Designing a nanobody against a Corynebacterium nuruki DUF4265 protein

The target is a DUF4265 domain-containing protein from Corynebacterium nuruki.

Target sequence: MQNSGHDSTATTVTVPVDGIPGVGSETLAASCLGGARFVVRSVPCAATDVALGDIVECVTVDGRPHLDRVLVRGGGSTLRIAVEDDDPLVYRRIVEGLTAAGCAVEAVGARMLAVGVPADAPREGLDLLVDQWREGGSVLVAPGYTHPGTTGK

Starting nanobody, numbered sequentially rather than by an antibody scheme: QVQLQESGGGLEQPGGSLRLSCATSGVSVSDANVGWYRQAPGKQRELVATFLRPGSSLYADFVEGRFTISRDNAKNTVYLQMNGLRPEDTAVYYCHANLVRIYDPESRHYWGQGTQVTVSS

In silico complex, binder last:
């Protein structure tokens, strides 16, 4: 789970969104590095071309930074997980399992999770766990950005 | 019961500003994806913005940075600050809450009654 103390950076970047009808952009928490460059500090919920930890270069549009390109990939991937089971023990078990695998887990509403999968995650074990939840009907999973060399499903 | 009550609509000139409010009851705004849709006469209802969590929100492409969504958890209220208004922004604006999935039409959706925004030409 991401440390809330880092959220005090007080800046955001706007990134484009593809593949969700009617959605054009998403704002993400970010830290400014100077020279129109930012580190992404939240897990994208909708954007599929950027991940937590990426360094991006922005252009200013109406006084706000908008993603122009990704400069350096941080190596992370994104999963978007809807928890289908009403049992709060199931929800807690899912969050705990993802956190134990090293993921950044960000709650979105009551039952949506935006999940940042770090480059060094134990991918075989993590993928198996997510597959078990999906096959068991506990979750629906939609991938966001998938870093090259990871097992995309 | 989930209830969503919009306010803040009205008549404005091009380039002007309005702030819409959605007072929410029956659910905490931190437990839902609360946002705004709009519907102009003869058009389908379309997303304007959805607040996801602090520092993270979704916007329609036509917003072009002119609108900002925000949330006040203590007041259980979501706001839409609308700047740089254009005549094409004329529509009924509806507050919307989704408790499960933000992009799945089979998810549970709750709607307010709507507030009219009119931008003169």

The structures and binding effects described here may be plausible, but all are computed and none is measured.

1. Problem: What happens when the starting nanobody takes L52K in CDR2 and H109E in CDR3?

Solution: The design ranks better and becomes the running best. Leu52 packed against target Cys45 and Val108. Lysine's long chain keeps that packing, and its charged tip forms a salt bridge with target Glu26. The pose shifts, and binder Asp61 gains a backbone hydrogen bond with target Gly22. Binder position 109 has no steady contact before or after, so Lys52 seems the likelier cause, but the mutations are not tested separately.

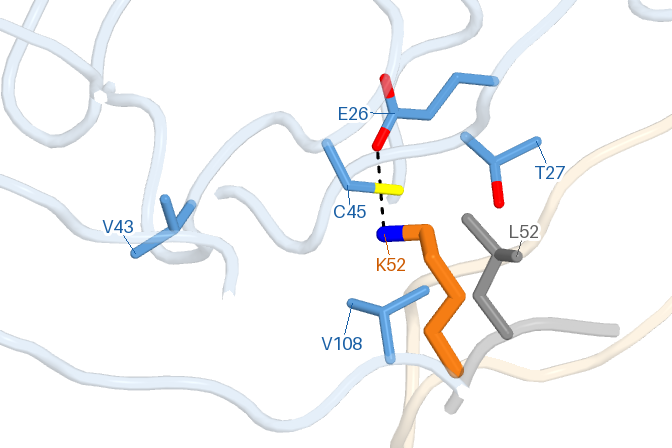
L52K near target Glu26, Thr27, Val43, Cys45 and Val108, with the old side chain gray, the new one orange and the target's residues blue. In every panel, a dashed line is a polar contact in that particular model; a bond that most other predictions lack is treated as absent in the text.

2. Problem: What does S57A in CDR2 do to the running best?

Solution: Predicted affinity is about the same, and the mutation is not kept. Ser57 hydrogen-bonds to Thr27, in a target strand, through both backbone and side chain. Alanine loses the hydroxyl's bond but keeps the backbone ones, which suggests that those matter more.

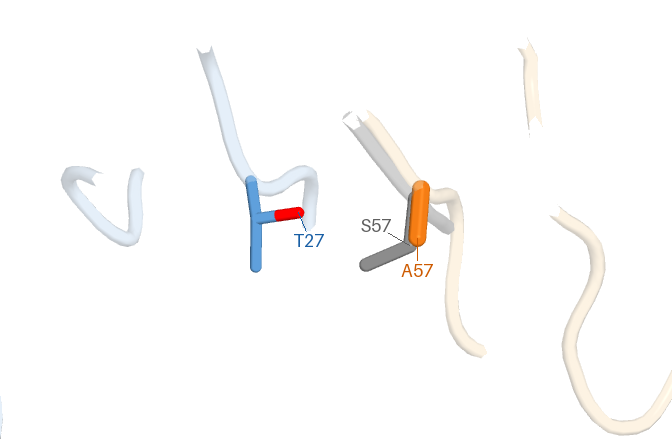
S57A beside target Thr27.

3. Problem: How does the running best fare with N33D in CDR1 and N98L in CDR3?

Solution: The pair is computed to be unfavorable and is dropped. Binder Asn33 grazed target Ala107, Val108 and Gly109, while aspartate only brushes Gly109. Leucine cannot make the hydrogen bond that binder Asn98 gave to the Gly109 backbone. Binder Lys52 also loses its salt bridge, and both it and Leu58 come away from target Cys45. Either mutation could be responsible.

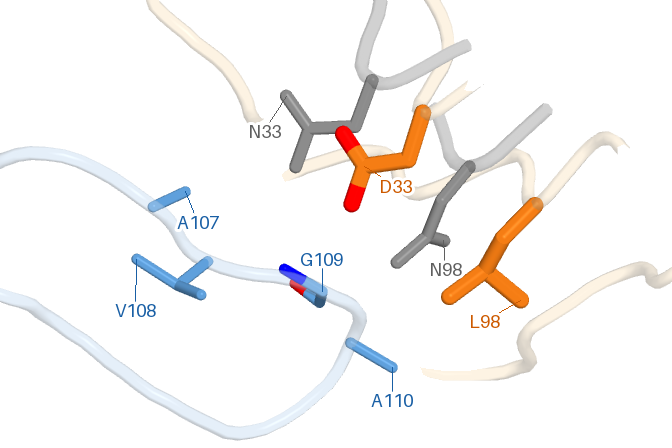
N98L and N33D near target Ala107, Val108, Gly109 and Ala110.

4. Problem: What follows from combining R53P in CDR2 with N98G?

Solution: The ranking hardly moves, so the running best stands. Proline, like the arginine before it, only skims target Glu106. Glycine gives up the bond from Asn98 to target Gly109, and the Lys52 salt bridge goes too. New contacts may compensate: binder Asn33 bonds to the Gly109 backbone, Pro54 packs against target Glu106, and Ser56 bonds to target Ser42.

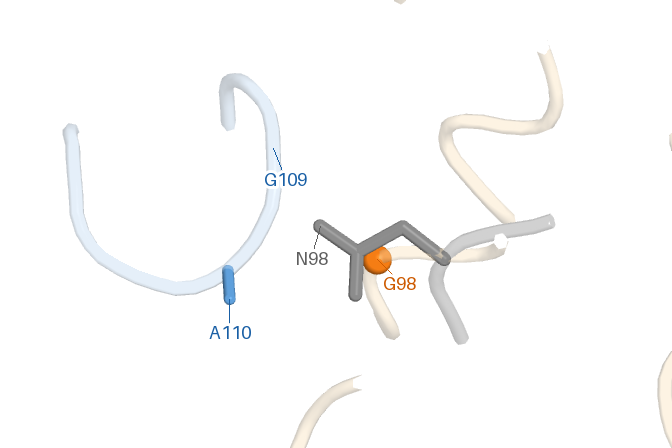
N98G near target Gly109 and Ala110.

5. Problem: And if the only mutation is N98F?

Solution: By the model, the design is about as likely to bind as the running best, and it is set aside. The hydrogen bond to target Gly109 gives way to a ring resting against Gly109 and Ala110. Packing on these small residues apparently makes up for the polar contact.

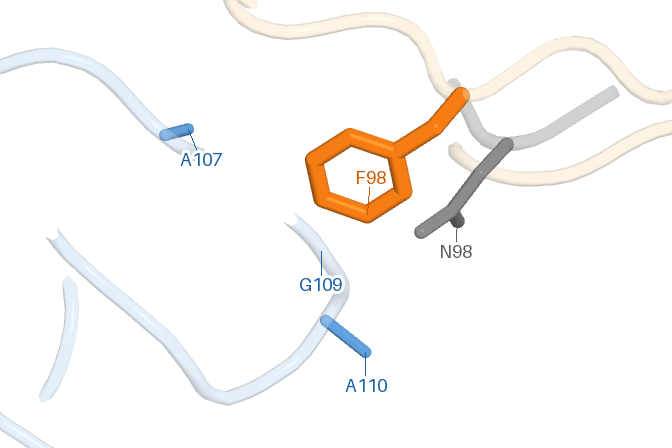
N98F with target Ala107, Gly109 and Ala110.

6. Problem: What is the effect of G55D in CDR2?

Solution: Predicted affinity increases, and this design is the new running best. Gly55 had only a faint contact with target Thr12, whereas aspartate has a side chain to lay against target Ala29. The pose shifts: binder Lys52 trades its salt bridge for a hydrogen bond to the target's Val108 backbone, Val100 packs against target Gly109, and the Ile102 backbone bonds to target Tyr91. Asn98 loses its bond to Gly109. The benefit may come from this reseating, since the new charge shows no partner.

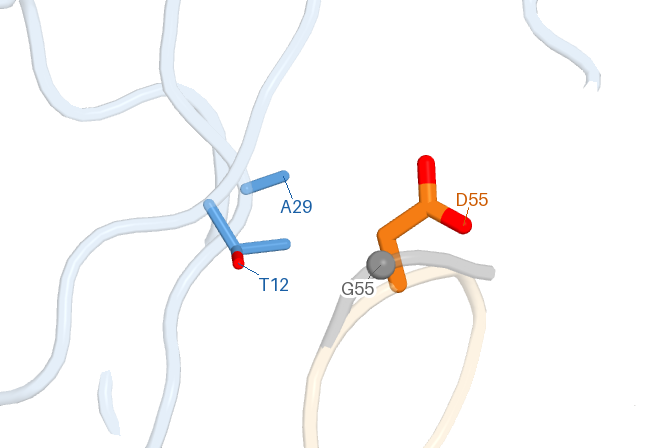
G55D with target Thr12 and Ala29.

7. Problem: With Asp55 in place, what does N33S do?

Solution: The design ranks far worse and is discarded. Asn33 scarcely reached target Val108, while the smaller serine packs against target Ala107 and bonds to its backbone. The pose moves, however. Binder Lys52 returns to target Glu26 and loses its bond to Val108, and binder Val100 leaves target Gly109. The local gain seems to come at the cost of a better overall fit.

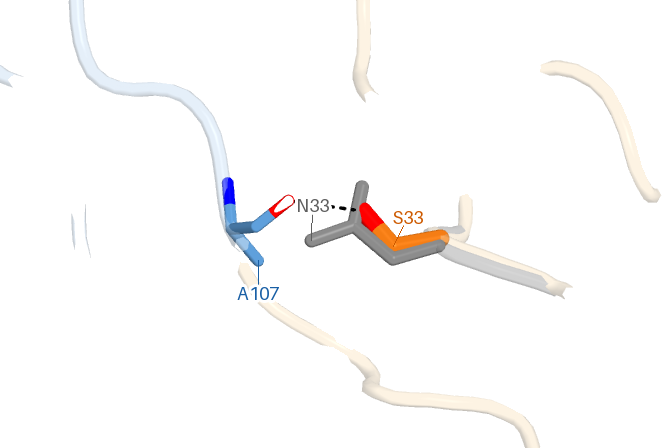
N33S beside target Ala107, with the old binder laid onto the new pose.

8. Problem: How does S107E in CDR3 compare with the running best?

Solution: It is less likely to bind, by the model, and is not carried forward. Binder Ser107 sat against Ala110 in a target loop, but the longer glutamate finds no steady contact. Binder Lys52 also loses its bond to target Val108, and Arg53 loses the salt bridge it makes with target Glu106 in the running best. Glutamate may be too long to settle here.

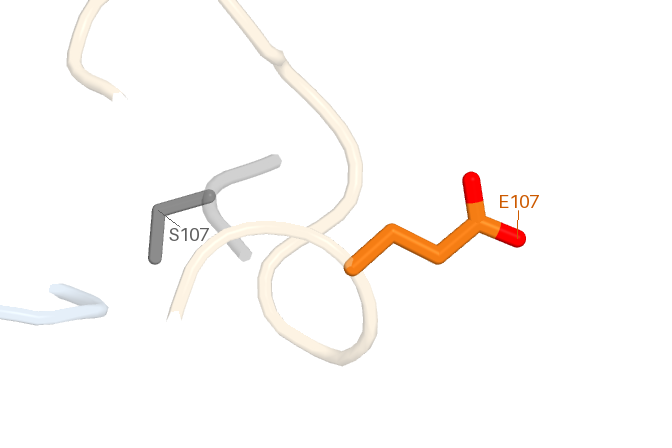
S107E, with the old binder laid onto the new pose and no target residue close enough to be drawn.

9. Problem: What about S107Y at the same position?

Solution: Predicted affinity decreases sharply, so serine stays. Tyrosine still touches target Ala110, but binder Val100 loses its packing against target Ala107 and Gly109, and the bond from Lys52 to target Val108 breaks. The bulky ring probably disturbs the way CDR3 lies on the target.

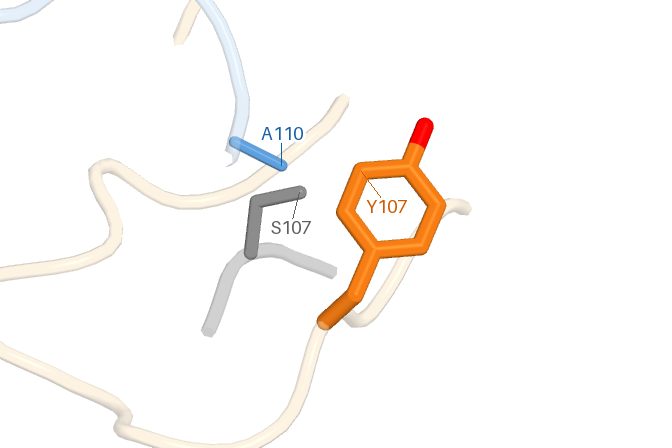
S107Y beside target Ala110.

10. Problem: Back in CDR2, what comes of S57Q?

Solution: The mutation is computed to be strongly unfavorable and is left behind. Glutamine keeps serine's hydrogen bonds to target Thr27 and adds packing against it. Yet binder Asp55 comes off target Ala29, and Arg53 loses its salt bridge with target Glu106. A longer side chain may crowd the loop, although the contacts only partly explain so large a drop.

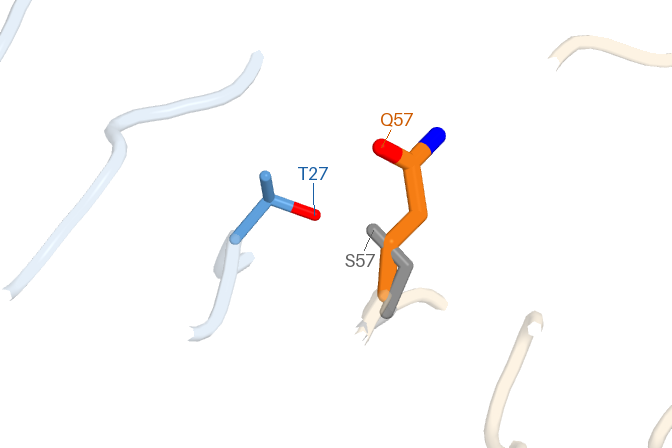
S57Q beside target Thr27.

11. Problem: How does S57A fare now that the running best carries Asp55?

Solution: It ranks about level, and Ser57 is retained. As before, the side-chain bond to target Thr27 disappears while the backbone bonds hold. Taken with the glutamine result, this suggests that small size counts for more here than a polar group.

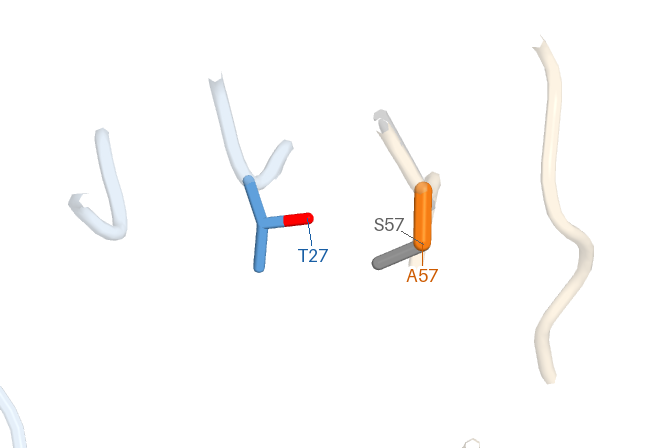
S57A and target Thr27 in the Asp55 background.

12. Problem: What does I102L in CDR3 change?

Solution: The design is more likely to bind, by the model, and takes over as the running best. Ile102 packed against Val95 in a target helix and against target Val105, Glu106 and Ala107 in a strand. Leucine keeps the valine contacts and the backbone bond to target Tyr91 but lets the others go, and binder Arg53 loses its salt bridge. Lost contacts do not explain a gain; branching farther from the backbone may simply suit this hydrophobic patch.

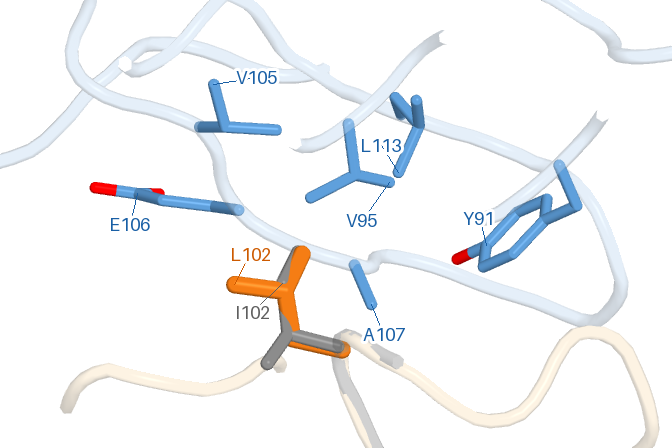
I102L among target Tyr91, Val95, Val105, Glu106, Ala107 and Leu113.

13. Problem: What happens with L102F?

Solution: The design ranks far worse, and leucine remains. Phenylalanine makes no steady contact, giving up both the valine packing and the bond to target Tyr91. The pose shifts, pulling binder Tyr103 off target Val95 and binder Pro105 off Tyr91. The rigid ring seems too large for the site, and the return of the Arg53 salt bridge does not compensate.

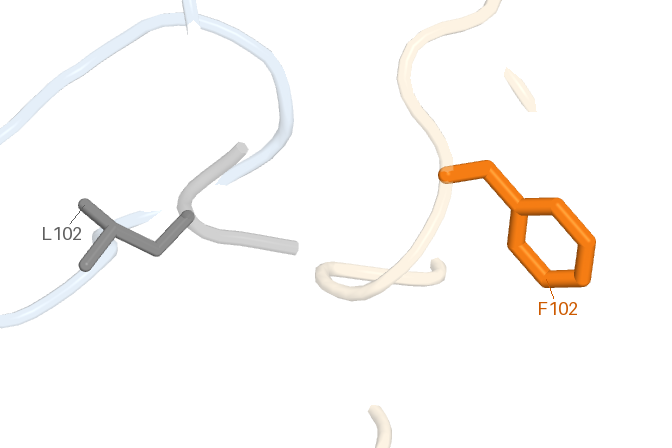
L102F, with the old binder laid onto the new pose and no target residue near enough to be drawn.

14. Problem: What does N33S do alongside Leu102?

Solution: Again predicted affinity decreases steeply, and the mutation is rejected. Where asparagine just brushed target Val108, serine packs against target Ala107 and bonds to the backbones of Ala107 and Gly109. The pose shifts once more, with binder Lys52 swapping its Val108 bond for the Glu26 salt bridge and Val100 leaving Gly109. Binder Tyr59 also loses its packing against target Thr27. The repeat suggests that serine draws the nanobody into a poorer position.

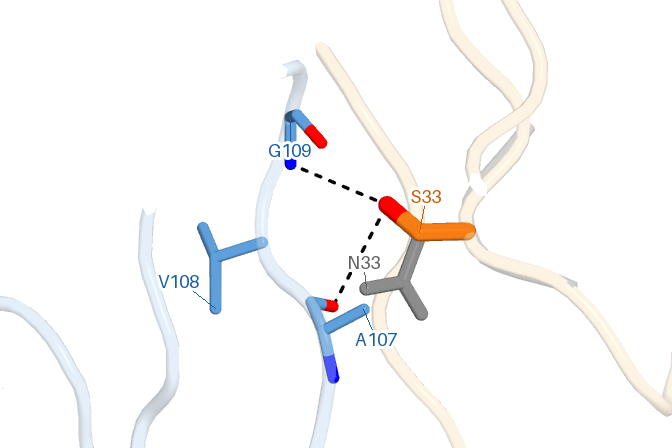
N33S near target Ala107, Val108 and Gly109, with the old binder laid onto the new pose.

15. Problem: How does the running best respond to S107D?

Solution: The mutation is computed to be roughly neutral and is not adopted. Aspartate rests against target Ala110 as serine did. Binder Pro105 loses its backbone bond with target Arg111, while Lys52 gains packing and Arg53 forms a salt bridge with target Glu26. Since aspartate is tolerated, size rather than charge probably counted against glutamate, though the backgrounds differ.

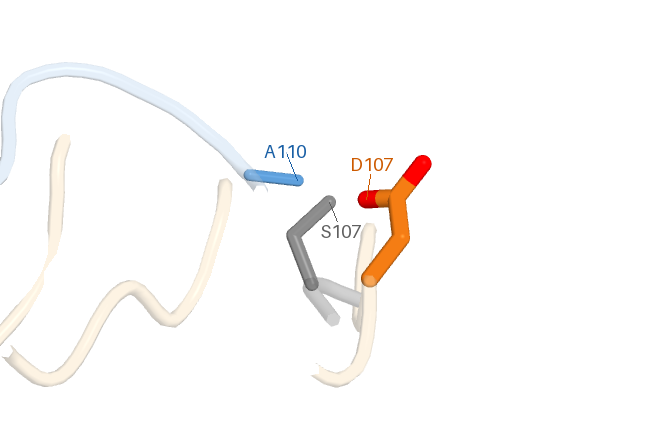
S107D beside target Ala110.

16. Problem: What is the result of L102M?

Solution: By the model, the design is much less likely to bind, so Leu102 stays. Methionine packs against target Tyr91 and Val95 but loses target Val105 and the backbone bond to Tyr91. Binder Pro105 also loses its backbone bond with target Arg111. A flexible, unbranched chain apparently anchors CDR3 less well than leucine does.

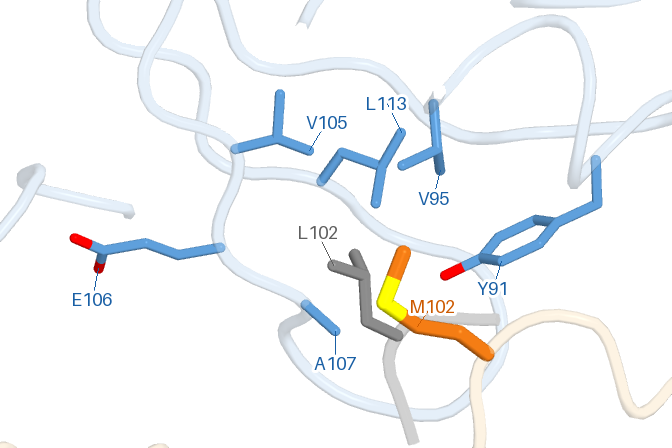
L102M among target Tyr91, Val95, Val105, Glu106, Ala107 and Leu113.

The best design overall is design 12, which carries L52K, H109E, G55D and I102L. It ranks far better than the starting nanobody, and its interface is predicted with confidence.

Final sequence: QVQLQESGGGLEQPGGSLRLSCATSGVSVSDANVGWYRQAPGKQRELVATFKRPDSSLYADFVEGRFTISRDNAKNTVYLQMNGLRPEDTAVYYCHANLVRLYDPESREYWGQGTQVTVSS

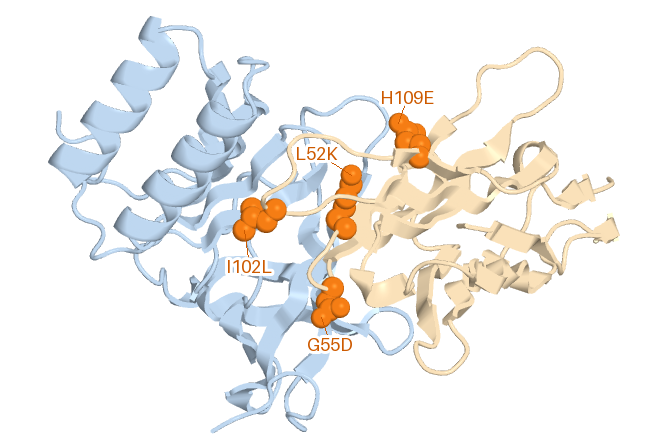
The whole final complex, with the target pale blue, the binder pale orange and the side chains that differ from the start shown as orange spheres.

What does this target want from a binder? The predictions favor backbone pairing along target Gly22 to Thr27, supplied by binder Ser57, Tyr59 and Asp61, with Leu58 packed against target Val23, Glu26 and Cys45. Position 57 does best small, as serine or alanine. Aspartate is preferred to glycine at 55. Lys52 bonds to the target's Val108 backbone, though its benefit is never separated from that of H109E.

In CDR3, the predictions favor a branched aliphatic side chain at binder position 102, leucine above isoleucine, against target Val95 and Val105. Binder Tyr103 and Pro105 cover the target helix from Pro88 to Val95, Val100 lies against target Ala107 and Gly109, and binder Glu106 forms a salt bridge with target Arg111. Binder position 107 suits a short side chain, serine or aspartate, beside target Ala110.

The substitutions to avoid in the binder, by the model, are serine at 33, glutamine at 57, phenylalanine or methionine at 102, and glutamate or tyrosine at 107. An added hydrogen bond or salt bridge is a poor guide by itself, since several designs gain one and still rank worse as contacts elsewhere are lost.